Scientist: The target is a KTSC domain-containing protein from Bacillota.

Target sequence: MKKIIGNLLYDTEKAEKIYSYRSKRKTGSFGAVNFYSWFDIDVYKTKKDNYFIYGCPSDEYKYSLKPFIEEFSEPEFKEILKKIDPDRYTEFGFDDIEEA

Starting minibinder: GSNDPNNPTLRPEDLEKDPDDPRILIIDRDVPVGNAVTVQLTDKVRLTFRVERHSDDPARVVITDLKGRTMTMIFAKPKGSDVLRLRLPIKGTN

A model of the two together, with the target as the first chain:
């Protein structure tokens, strides 16, 4: 999948998929109630070290949801790893964690 | 509350909690097409939406609130079925 954001082309066929995770994302609301759907999220890193994500709906029941590409960042990737996969944080070359 | 199984009223105790965020509650019910679901999260937070046939595709159904304002979602339904298996994570905004 390809997307142009500003003057940058993001292309899943030309970047490296470095991580995958599943995320609930808000897909609608009414008043004081938000509605969510599951997405399979792939984290990509370009040859220029720019990050982006590709999200694909993983709920089989919702036809109105579409795949997307969004800009992403190394700080955001670090926060995802700290939250859902802390044991693998250093495997990505990150060395900024100290013992308490 | 109402215990009509064809137009259920669901409260937090009737809903499964998401394992990763217990403030997210999961609607997971068979709902006849043409019928409504009411979710009552608190005394003041209540939502009713209806399951209706998709206007262009009989293999699909649409859910909307009764005012038509905030959400329309399209689901596949099994061929020949008049029932939607509705699986829908929700959360209060506050």

All structures and effects on binding here are computed, not measured.

Gain, loss or no change from D65T+R85K+R87E? Binder Asp65 rests against target Phe30, while on binder strand 6, Arg85 grazes target Tyr61 and Arg87 has no steady partner.

Colleague: A large predicted loss, with no reliable placement on the target. No single mutation can be blamed.

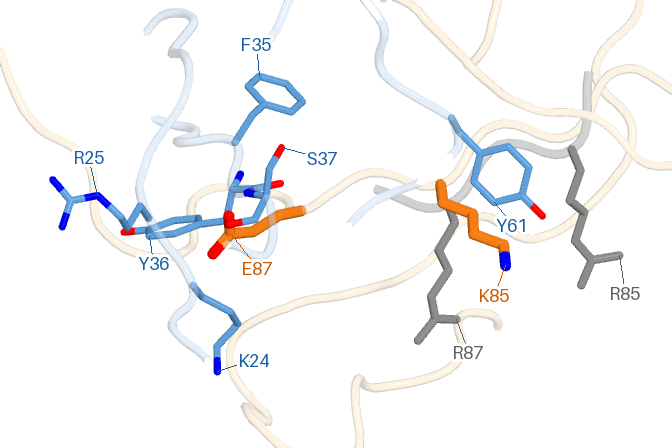
R87E and R85K overlaid on the earlier pose, with old side chains gray, new ones orange, and target residues, including Tyr36 and Tyr61, blue. Only one of the repeated predictions is pictured each time, with dashes for its possible hydrogen bonds; the text counts only contacts that most of the models share.

Scientist: True or false: A76S+R87I+L88K would boost affinity. Binder Ala76 makes a backbone hydrogen bond with target Tyr61, and binder Leu88 leans on target Phe35.

Colleague: False; predicted affinity drops sharply, and no convincing complex emerges. Putting a charge against that aromatic ring may be costly.

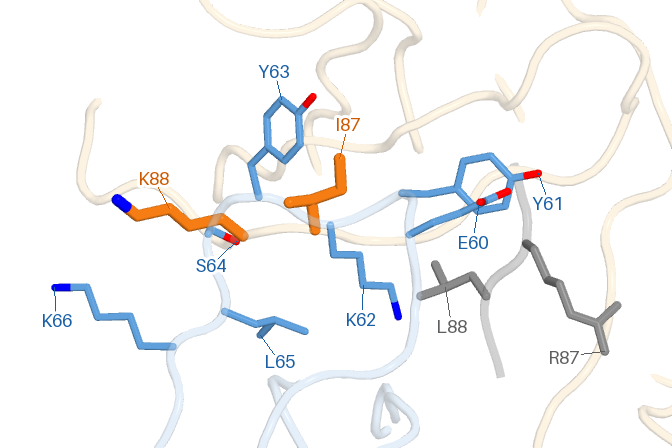
L88K and R87I overlaid on the earlier pose, with target Glu60 through Lys66.

Scientist: Is R85Y alone, replacing the arginine that grazes target Tyr61, a help, a hindrance or neither?

Colleague: A major hindrance, as modelled. The pose becomes uncertain, which so faint a contact doesn't explain.

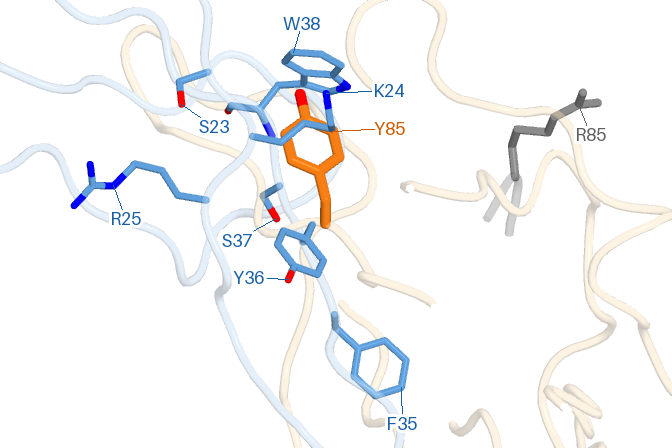
R85Y overlaid on the earlier pose, with target Lys24, Phe35, Tyr36 and Trp38.

Scientist: Does T9I+I90L+T93N lose affinity? In the binder, Thr9 has no steady partner, Ile90 touches target Val33 and Phe35, and Thr93 hydrogen-bonds to target Ala32's backbone.

Colleague: Yes, predicted affinity falls steeply, leaving no dependable pose. The fit around target Ala32 and Val33 may be sensitive to side-chain shape.

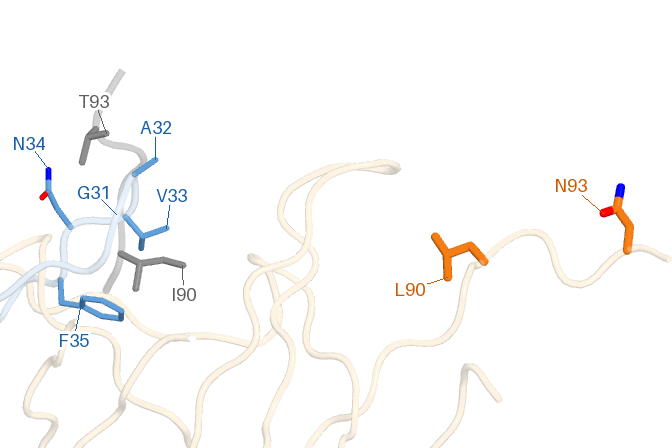
T93N and I90L overlaid on the earlier pose, with target Gly31 through Phe35.

Scientist: Gain, loss or no change from G92I? This strand 6 glycine skims target Ala32 and Asn34.

Colleague: Essentially no predicted change. Isoleucine only brushes target Ala32 and Val33, so it probably buries little surface. The starting design stays.

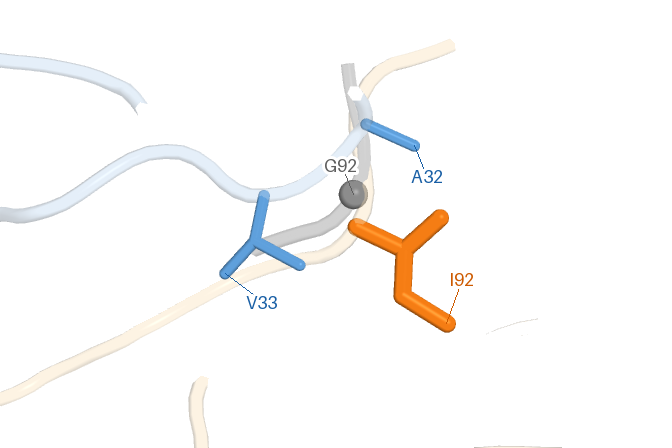
G92I with target Ala32 and Val33.

Scientist: True or false: P58K would boost affinity. This strand 4 proline has no lasting target contact.

Colleague: True, predicted affinity rises, making this the best design so far. The lysine has no steady partner either, but binder Asp20 gains a salt bridge to target Lys24, and binder Phe49 and Arg69 reach target Phe35 and Phe30, respectively. Some other contacts lapse. Removing proline may let the sheet settle differently.

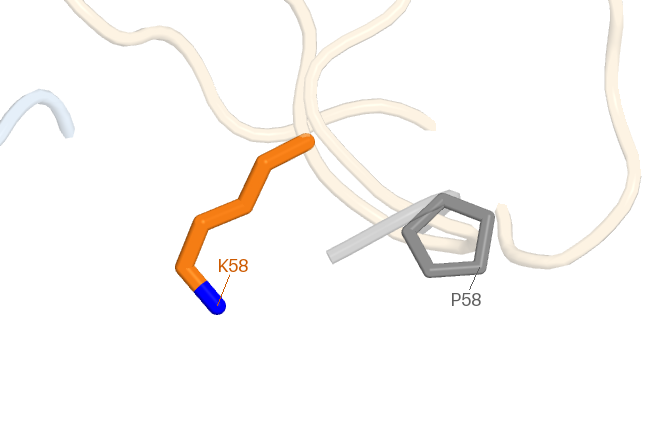
P58K with the old binder overlaid on the new pose and no target residue close enough to draw.

Scientist: Your verdict on adding R46K+H54D+M73K: help, hindrance or neither? Of those binder residues, only Met73 steadily touches the target, at Phe35.

Colleague: A big predicted help, and all three join P58K in the best design so far. Binder Lys73 still lies against target Phe35, plausibly through its hydrocarbon stem. Binder Asp57 gains a hydrogen bond to target Tyr63, and binder Asp20 trades target Lys24 for Lys83. Which mutation matters is unresolved.

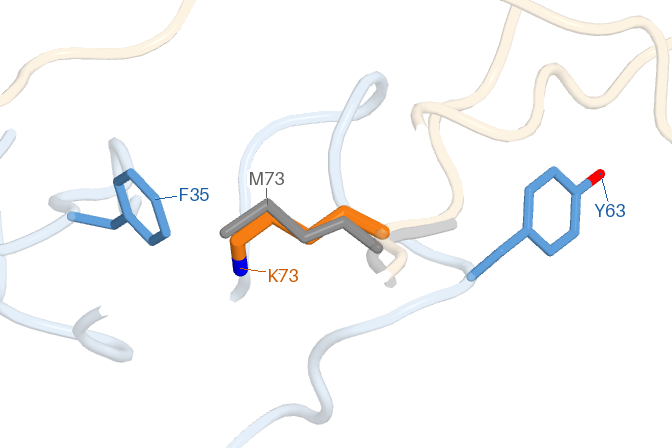
M73K with target Phe35 and Tyr63.

Scientist: Does adding T70K lose affinity? That strand 5 threonine just reaches target Phe30.

Colleague: Yes, the predicted loss is large. Lysine keeps the faint contact, but binder Asp57 leaves target Tyr63 and binder Asp20 leaves target Lys83, suggesting an indirect effect.

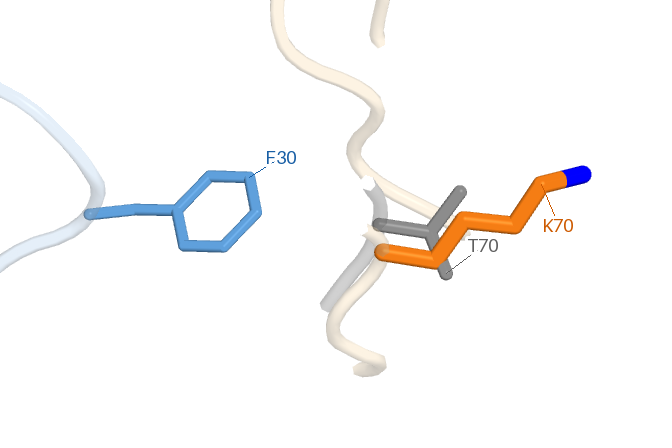
T70K with target Phe30.

Scientist: Gain, loss or no change from P89F? Binder Pro89 nestles among target Lys24, Tyr36 and Trp38, pairing backbones with that tyrosine.

Colleague: A predicted loss. Phenylalanine retains those contacts, but binder Asp57 loses its hydrogen bond to target Tyr63, among other shifts. The larger ring may nudge the binder out of position.

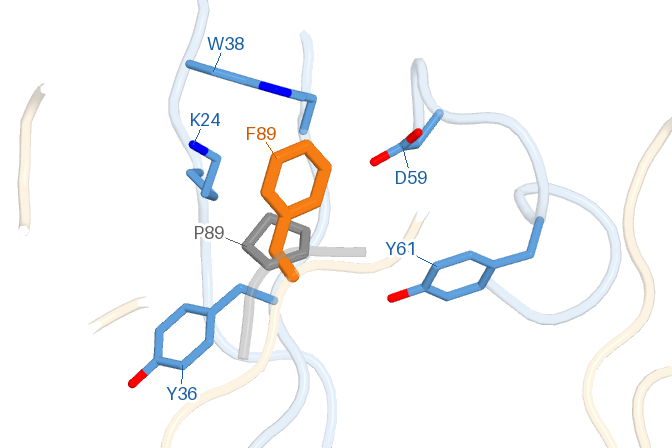
P89F with target Lys24, Tyr36 and Trp38.

Scientist: True or false: A76G+R87L+K91V would boost affinity. Binder Ala76 now pairs backbones with target Glu60 and touches target Lys62 and Tyr63. Binder Arg87 salt-bridges that glutamate, and binder Lys91 lies against target Tyr36.

Colleague: False; computed affinity goes down. Backbone hydrogen bonds survive at all three positions, and valine still meets target Tyr36. The alanine's packing and the salt bridge disappear, and either could account for the decline.

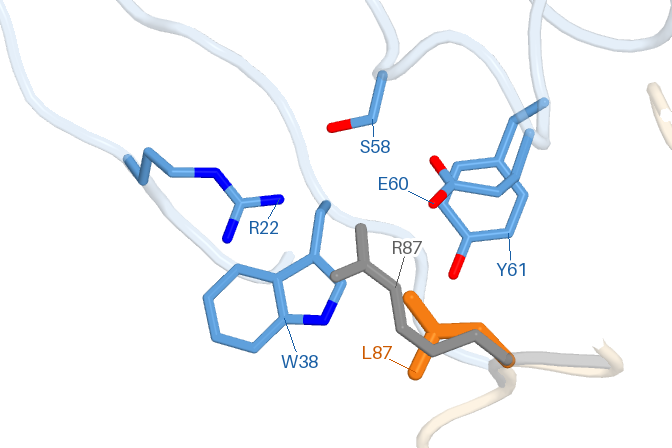
R87L with target Arg22, Trp38, Glu60 and Tyr61.

Scientist: Would D18L+V45L+A76E help, hinder or do neither? Besides changing that alanine, it replaces binder Asp18, salt-bridged to target Lys24, and binder Val45, which touches target Ala32.

Colleague: It is predicted to hinder greatly. Binder Leu18 meets target Trp38 instead, binder Leu45 adds target Val33, and binder Glu76 has no steady contact. The added hydrophobic contacts apparently can't replace what is lost.

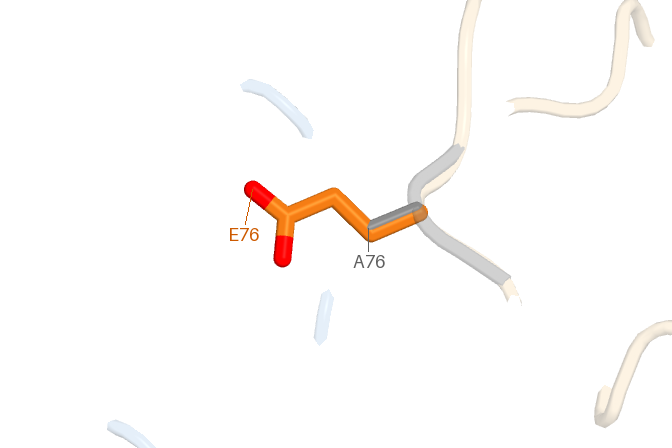
A76E with the old binder overlaid on the new pose and no target residue within drawing range.

Scientist: Does I26M+D57T+A76S lose affinity? Binder Ile26 touches target Trp38, while binder Asp57 and Ala76 both meet target Tyr63.

Colleague: Yes, modelled affinity falls. The methionine and threonine lose steady contact, and serine only skims target Glu60 and Lys62. A looser hold on those aromatics is a likely cause.

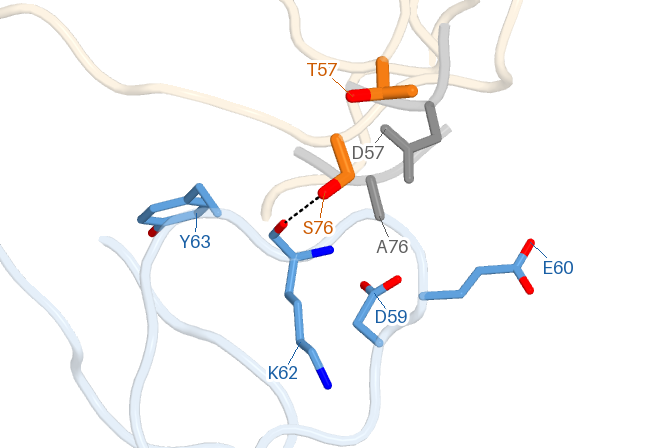
A76S and D57T with target Glu60, Lys62 and Tyr63.

Scientist: Gain, loss or no change from D20E? This binder loop aspartate touches target Lys83.

Colleague: No real predicted change, so it isn't kept. The longer glutamate forms salt bridges with target Lys24 and Lys83, but competition from water may leave little net benefit.

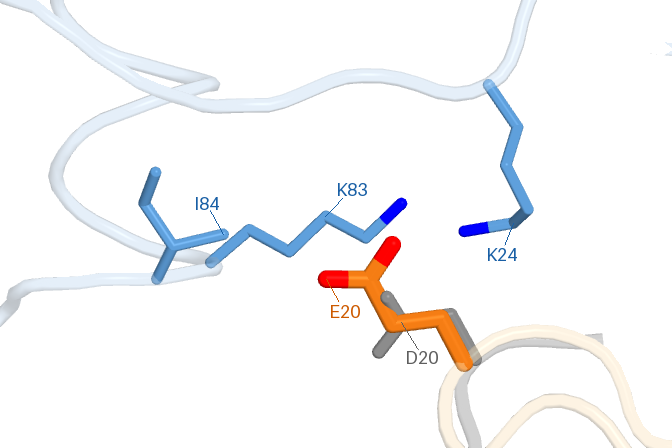
D20E with target Lys24, Lys83 and Ile84.

Scientist: True or false: K58F+M71V+L88V would boost affinity. In the binder, Lys58 now touches target Tyr63, Met71 spans target Phe30 and Phe35, and Leu88 meets the latter.

Colleague: False; predicted affinity plunges. The new phenylalanine contacts target Lys62 and Tyr63, but of the valines only binder Val88 reaches target Phe35. Binder Asp57 and Ala76 also lose their hydrogen bonds to the target. The shorter side chains may underfill the interface.

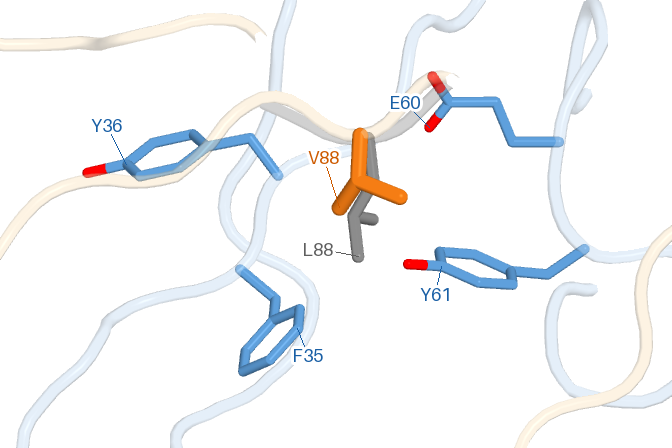
L88V with target Phe35, Tyr36, Glu60 and Tyr61.

Scientist: Your verdict on R69K+A76E+G92S? In the binder, Arg69 lies against target Phe30, Ala76 against target Glu60, Lys62 and Tyr63, and Gly92 grazes target Ala32.

Colleague: A severe predicted hindrance. Lysine and serine keep the old contacts, but binder Glu76 retains only target Glu60, which loses its salt bridge to binder Arg87. Repulsion between the glutamates may contribute.

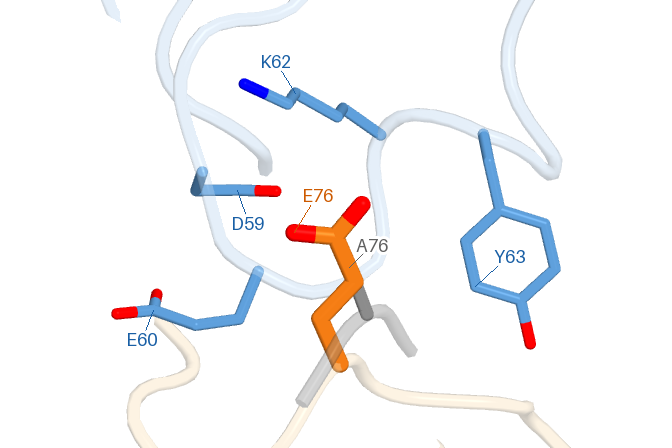
A76E with target Asp59, Glu60, Lys62 and Tyr63.

Scientist: Does I63G lose affinity? This strand 4 isoleucine sits against target Phe30 and Phe35.

Colleague: No, predicted affinity is roughly preserved, though the variant isn't adopted. Glycine scarcely reaches target Phe30, so perhaps other binder residues cover both rings well enough.

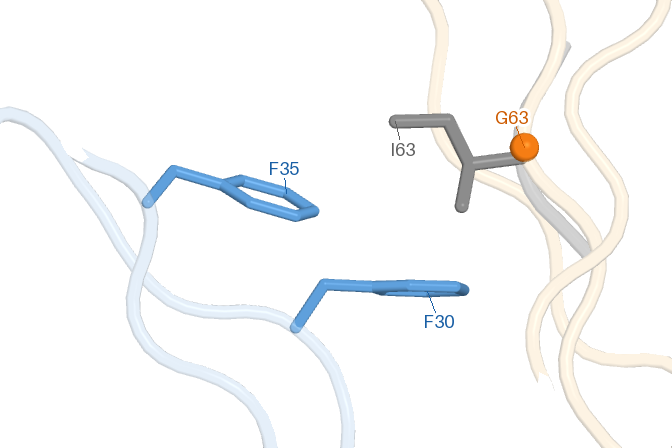
I63G with target Phe30 and Phe35.

Scientist: Which design is best overall?

Colleague: R46K+H54D+P58K+M73K, which has a confidently modelled interface and is predicted to bind far better than the start.

Its sequence: GSNDPNNPTLRPEDLEKDPDDPRILIIDRDVPVGNAVTVQLTDKVKLTFRVERDSDDKARVVITDLKGRTMTKIFAKPKGSDVLRLRLPIKGTN

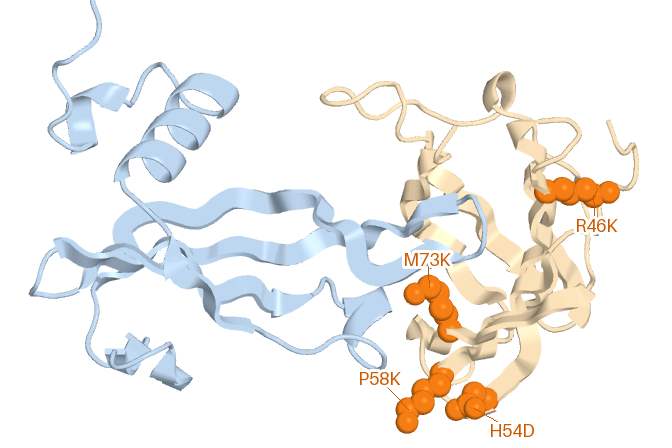
The final complex, target pale blue and binder pale orange, with R46K, H54D, P58K and M73K as orange spheres.

Scientist: What does this target want from a binder?

Colleague: The predictions favor hydrophobic cover for target Phe30, Val33 and Phe35, supplied by binder Leu47, Phe49, Met71, Leu88 and Ile90, although binder Ile63 seems dispensable. Alongside, binder Pro89, Lys91 and Thr93 pair backbones with target Tyr36, Asn34 and Ala32.

They also favor a compact alanine at binder position 76, lysine over proline at 58, and complementary charges: binder Asp18 for target Lys24, and binder Arg87 for target Glu60. Binder Asp57's hold on target Tyr63 looks important, since once it forms, every variant predicted to be weaker loses some or all of it.

They disfavor lysine at binder position 70, tyrosine at 85 and phenylalanine at 89. Glutamate at 76 and shorter or charged replacements at 88 also look risky, though they appear only in combinations. Extra contacts at the rim, even salt bridges, need not improve predicted binding.